User: A tryptophan on one of the target's helices sits amid the site covered by this 71-residue minibinder. The target is a peptidoglycan binding-like domain-containing protein from Actinomycetes, possibly just one domain of it.

Target: MSSLGKRTRAAACAVGLLTAATLALSTSPASANGTYSGLAYVYGAGTYVDDWANEGDLSTGVNTSSNATCLWQKVLWAEGAIEQDGTPFDAADIDGVFGENTKTATKWYQAKYGLTSDGVVGKDTFGQAGVWGLRDYTGDGAVETYHGDRYDINVTRDSEGRYNFYDGDGNARLAGYNYRTCS

Starting binder: MKKLDEEFRKSLSKRQLAFFELAIKRGYDPEYAYKAATNMFPMNSDGSIKEMRKEVILEFHKEDDERRKRR

Backbone model:
Amino acid sequence: MSSLGKRTRAAACAVGLLTAATLALSTSPASANGTYSGLAYVYGAGTYVDDWANEGDLSTGVNTSSNATCLWQKVLWAEGAIEQDGTPFDAADIDGVFGENTKTATKWYQAKYGLTSDGVVGKDTFGQAGVWGLRDYTGDGAVETYHGDRYDINVTRDSEGRYNFYDGDGNARLAGYNYRTCS
Amino acid sequence: MKKLDEEFRKSLSKRQLAFFELAIKRGYDPEYAYKAATNMFPMNSDGSIKEMRKEVILEFHKEDDERRKRR
């Protein structure tokens, strides 16, 4: 236990190995630099409207298998983004894996909302979604809603400012960049 | 309308422009969209965004929610 304590990274290494096993990042480790914030989670503090202004990247090559990707897929679903087959993004597409279908829907979102349509969720894309979608409808000063063009989703911050959401199966998840537990 | 939109686009930074384009696609009046974009994202003298004005964004949310009810 003392060696495990000094190797608390052993459990983190196991988690890191799981995140490093992200299939879409065959050329990049799961701990690769890919966030503008340098933080391991989608974060916010204070007045929530700019919370997503420094998040990303998510793409077919960066943070590809992650709960942060899963949160972005919830956003695509809430916005009714059009996927490869010409239909709106649906719950089955919310799997935390940034594949070609997610890229196509992201390009749709970007084109619709005046962004560079490159299929990469950087701080401009994530930040635009945050500014337009995040809401405090309960009036308590804390975010609880992403108000999409088609659907609302529940998003909140925990006591450390990490974003919580419900994945496609309705399970509560933190929007971490370095691992995928969503479904 | 088209010519006015082009003049606004020329004067906006990348971040302001992204907001402006979204607002236009959601049916906002171009003058409103321009004022909102420039008020939300004021620029430094070097063209970078100085800050996000959160109180302006919160006021915009009230307007946007009302407009979505009317669409």

Reply: That is Trp132, which binder helices 2 and 4 both touch. All structures and binding effects here are computed estimates, untested by experiment.

User: Is there any binding benefit from Arg68Lys, in binder helix 4?

Reply: No predicted benefit, and no harm. Arginine hydrogen-bonds to the backbone of target His147 and Gly148, but sits near the like-charged Arg135. Lysine avoids that neighbor while still touching and hydrogen-bonding to His147, so the trade may be even. The starting design stays.

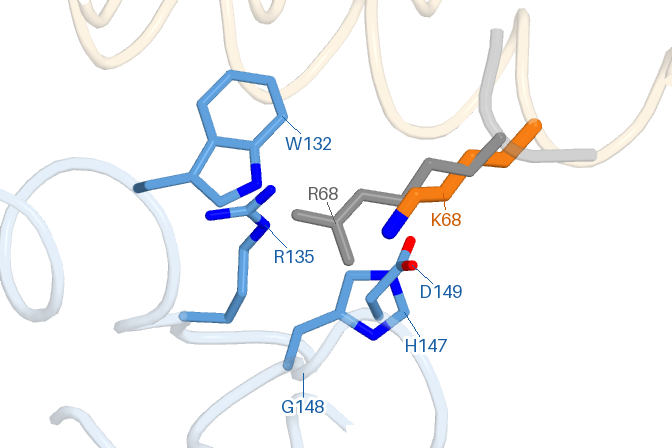
Arg68Lys, with the old side chain gray, the new one orange, and target residues including Arg135, His147 and Gly148 blue. Throughout, dashed lines are the polar contacts of just the one model drawn; only those that persist from model to model count as bonds in the text.

User: If we introduced His61Phe, should we expect the binder to improve?

Reply: No, expect a decline. This helix 4 histidine hydrogen-bonds to target Arg135 and the Val131 backbone. Phenylalanine's ring cannot make those bonds, a plausible cause, though its placement is too uncertain to say more.

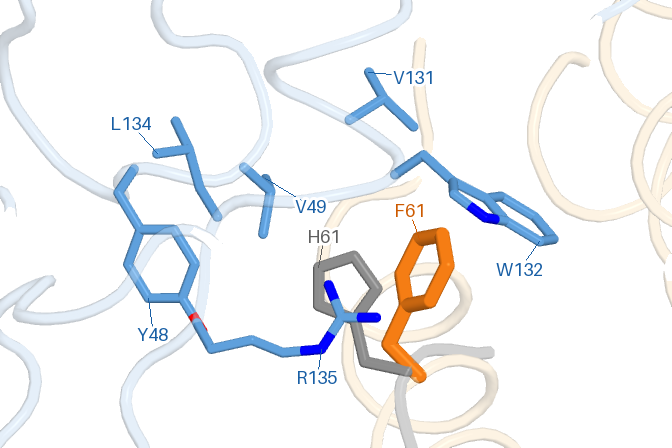
His61Phe with target Tyr48, Val131, Trp132 and Arg135.

User: Is Leu22Gln, in helix 2, tolerated without loss of affinity?

Reply: Yes, and predicted affinity even improves greatly. Leucine rests against target Tyr113, Gln128 and Trp132. Glutamine keeps that packing and adds hydrogen bonds to Gln128 and Trp132, suggesting that this aromatic patch also rewards a polar partner. Elsewhere, binder Phe19 reaches target Val131, and binder Arg68 bonds to the Trp132 backbone. This becomes the best design so far.

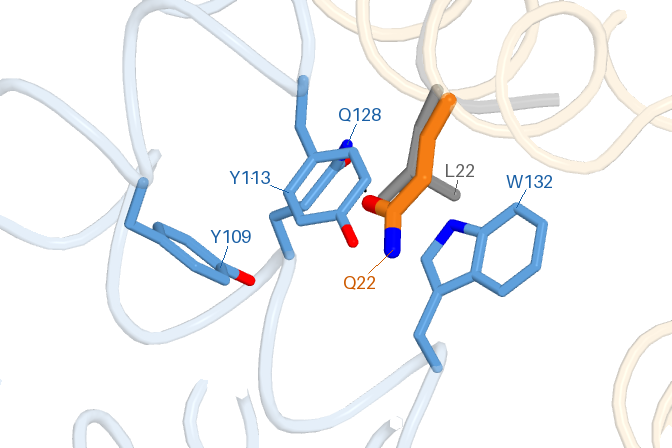
Leu22Gln with target Tyr109, Tyr113, Gln128 and Trp132.

User: How does Asp65His affect the thermodynamic favorability of binding?

Reply: It goes down sharply in the predictions. This helix 4 aspartate forms a salt bridge with target Arg135 and a hydrogen bond with Tyr137, whereas histidine only leans on Tyr137. The binder also shifts and loses some helix 2 packing, so the negative charge probably helps hold it in place.

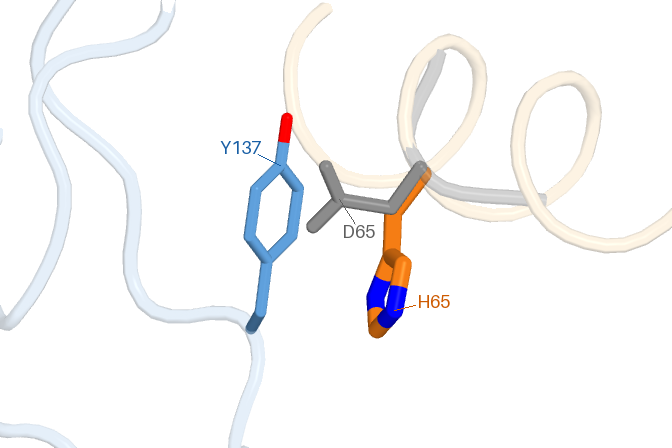
Asp65His with target Tyr137, the old binder laid onto the new pose.

User: Any binding benefit from Ile57Trp?

Reply: None. It's a large predicted liability. Isoleucine, in helix 4, makes a hydrophobic contact with target Val49. Tryptophan may be too bulky there, but it has no reliable modeled position to confirm that.

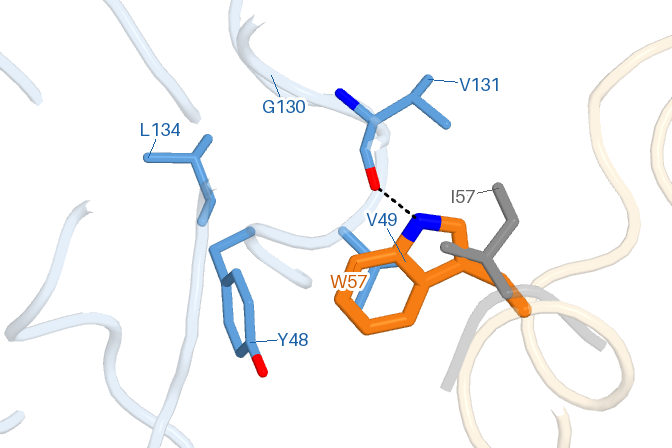
Ile57Trp with target Tyr48, Val49, Val131 and Leu134.

User: Should we expect improvement from Arg26Lys, in helix 2?

Reply: No, expect a decline. Arginine forms salt bridges with target Glu79 and Asp149 while lying against Trp132. Lysine keeps Asp149 and Trp132 but loses Glu79, perhaps because its amine cannot span partners as arginine's broad guanidinium group can.

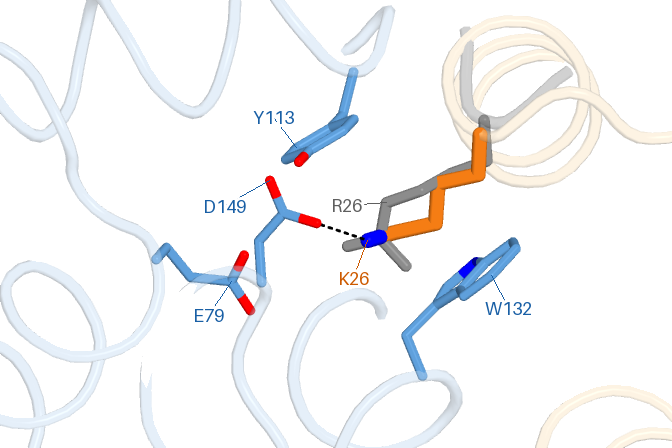
Arg26Lys with target Glu79, Trp132 and Asp149.

User: Is Arg68Met tolerated without loss of affinity?

Reply: No, much of the predicted affinity is lost. Methionine touches target Tyr137 and His147 but gives up arginine's hydrogen bonds to the Trp132 and His147 backbone. Other binder contacts with Val131 and Trp132 go too. Since lysine is tolerated in the starting design, this position seems to need a hydrogen-bond donor, perhaps a charged one.

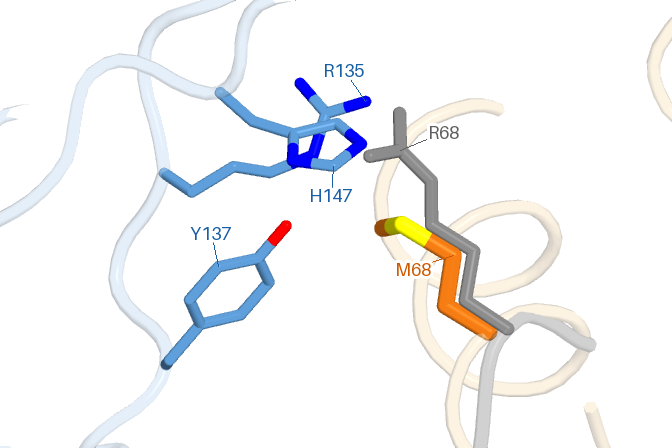
Arg68Met with target Arg135, Tyr137 and His147, the old binder laid onto the new pose.

User: How is the favorability of binding affected by Ala18Leu, in helix 2?

Reply: It is predicted to go up. Alanine's backbone hydrogen-bonds to target Gln128, while leucine makes no lasting contact with the target. Binder Met52 gains packing against target Thr47, and binder Gln22 loses it against Tyr113. These contacts don't explain the gain, but Leu18 joins Gln22 in the best design so far.

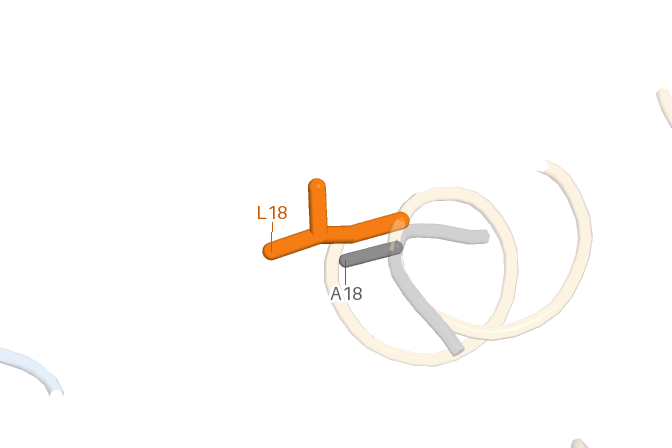
Ala18Leu, the old binder laid onto the new pose, with no target residue close enough to draw.

User: Any binding benefit from Lys25Met, in the same helix?

Reply: Neither benefit nor harm is predicted. Both side chains lie against target Tyr113 and Gly114, which suggests that lysine's charge adds little here. Binder Met40 also picks up target Val49, but the variant isn't carried forward.

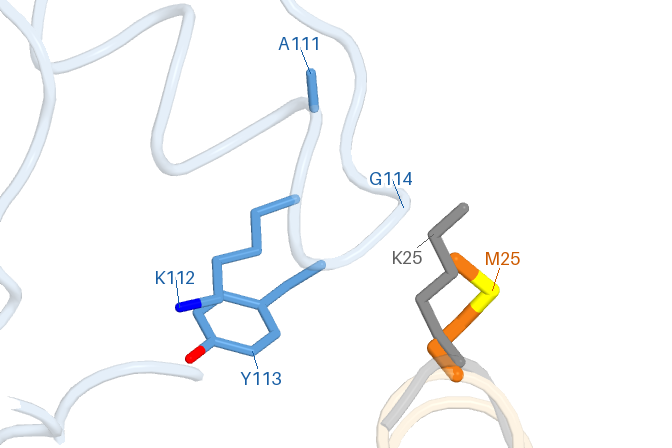
Lys25Met with target Lys112, Tyr113 and Gly114.

User: If we introduced Met52Ile, should we expect improvement?

Reply: No, expect weaker binding. From a binder loop, methionine reaches target Thr47, while isoleucine only grazes Thr47 and Val49. The shorter, branched side chain probably lacks the reach.

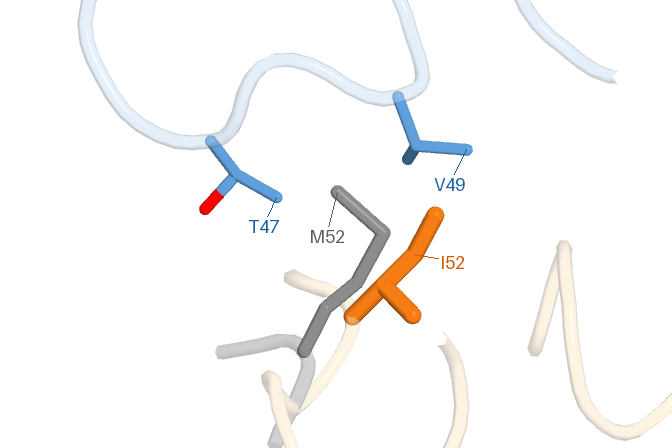
Met52Ile with target Thr47 and Val49.

User: Is His61Asp tolerated without loss of affinity?

Reply: No, predicted affinity falls steeply. In the best design so far, histidine both packs against and hydrogen-bonds to target Tyr48 and Arg135. Aspartate leaves Tyr48, forming a salt bridge with Arg135 and a hydrogen bond with Tyr137. The binder shifts, gaining some helix 2 contacts but breaking the bond from its Gln22 to target Trp132. With phenylalanine also worse, histidine's combination of ring shape and hydrogen bonding appears to matter.

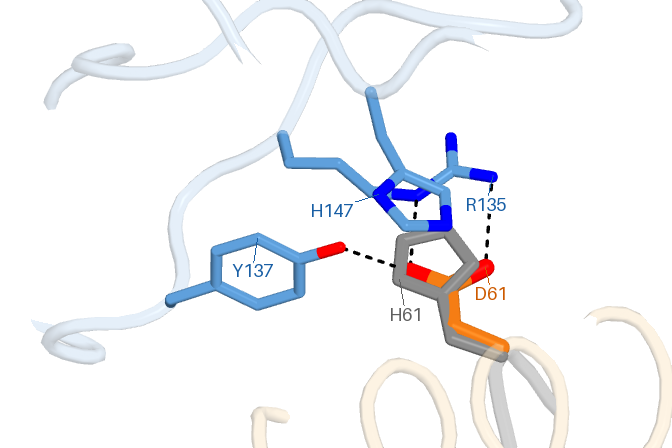
His61Asp with target Arg135, Tyr137 and His147, the old binder laid onto the new pose.

User: What does Asp64Leu, in helix 4, do to the favorability of binding?

Reply: The computed favorability drops a long way. Leucine preserves the contact with target Trp132 but cannot replace the salt bridge to Arg135. Nearby, binder Asp65 and Arg68 lose contacts, including Arg68's salt bridge to target Asp149. New packing farther away apparently cannot make up for this weakened charge network.

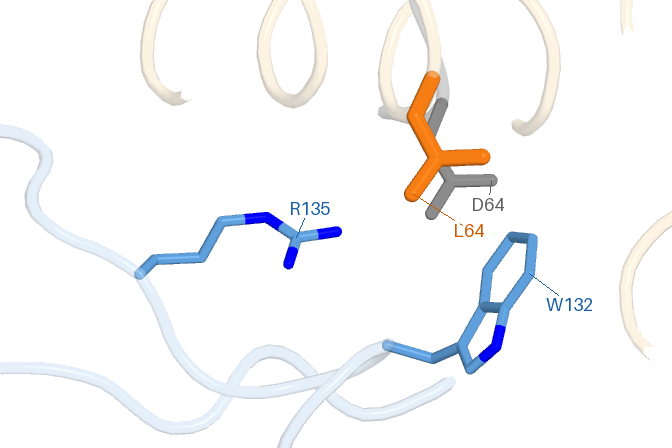
Asp64Leu with target Trp132 and Arg135.

User: Any binding benefit from Gln22Leu, now that Leu18 is present?

Reply: None. It's a major predicted liability. Leucine still touches target Gln128 but loses both the packing and the hydrogen bond that glutamine makes with Trp132. That agrees with the opposite substitution and points to the value of glutamine's amide.

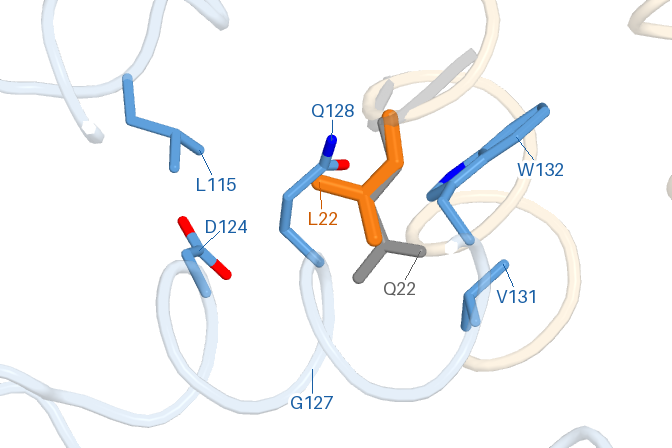
Gln22Leu with target Gln128, Val131 and Trp132, the old binder laid onto the new pose.

User: If we introduced Lys25Trp, should we expect the binder to improve?

Reply: Yes, improvement is expected. Tryptophan keeps lysine's contacts with target Tyr113 and Gly114, extends onto Lys112 and hydrogen-bonds to its backbone. Binder Met40 and Leu58 also gain contacts with target Val49 and Gly139, respectively. Since methionine makes no difference, the broad ring and its hydrogen bond likely matter more than hydrophobicity alone. This is now the best design so far.

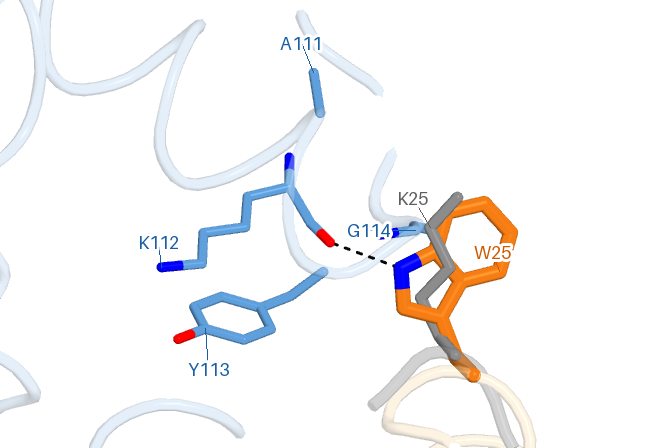
Lys25Trp with target Lys112, Tyr113 and Gly114.

User: With Trp25 beside it, is Arg26Lys tolerated without loss of affinity?

Reply: No, predicted affinity is lost. Both residues rest on target Tyr113 and Trp132, but only arginine hydrogen-bonds to Gln128. Binder Gln22 gains a bond to Gln128, while binder Leu58 leaves target Gly139. Again lysine drops a polar partner, which may explain why arginine does better in both settings.

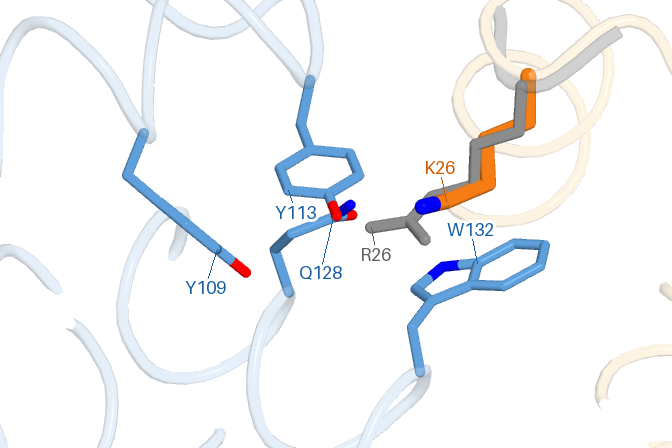
Arg26Lys with target Tyr113, Gln128 and Trp132.

User: Which variant is best overall?

Reply: The one combining Ala18Leu, Leu22Gln and Lys25Trp. It is predicted to bind far better than the start, with a confidently modeled interface.

Its sequence: MKKLDEEFRKSLSKRQLLFFEQAIWRGYDPEYAYKAATNMFPMNSDGSIKEMRKEVILEFHKEDDERRKRR

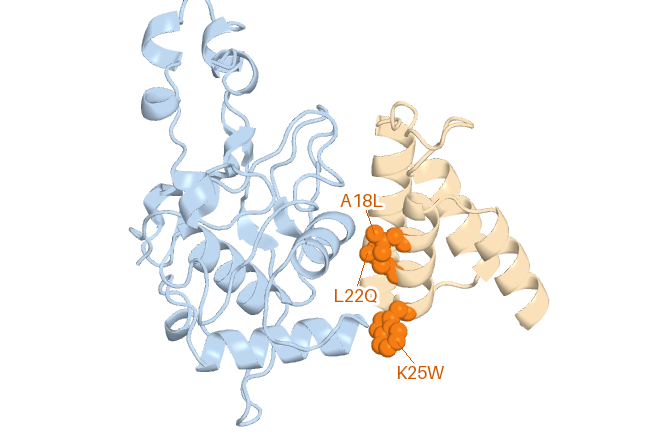
The whole final complex, with the target pale blue, the binder pale orange and side chains that differ from the start as orange spheres.

User: So what does this target want from a binder?

Reply: The predictions favor surrounding target Trp132 with both packing and hydrogen bonds. On binder helix 2, that means an amide at position 22 and arginine at 26, with tryptophan at 25 covering target Lys112 to Gly114. Leucine at 18 helps for unclear reasons.

On binder helix 4, they favor histidine at 61, aspartates at 64 and 65 facing target Arg135, and a long, positive hydrogen-bond donor at 68. Binder Ile57 and Met52 supply nonpolar contacts to target Val49 and Thr47.

They argue against tryptophan's bulk at 57, a short branched residue at 52, lysine at 26, phenylalanine or aspartate at 61, removing either negative charge at 64 or 65, and purely hydrophobic side chains at 22 or 68.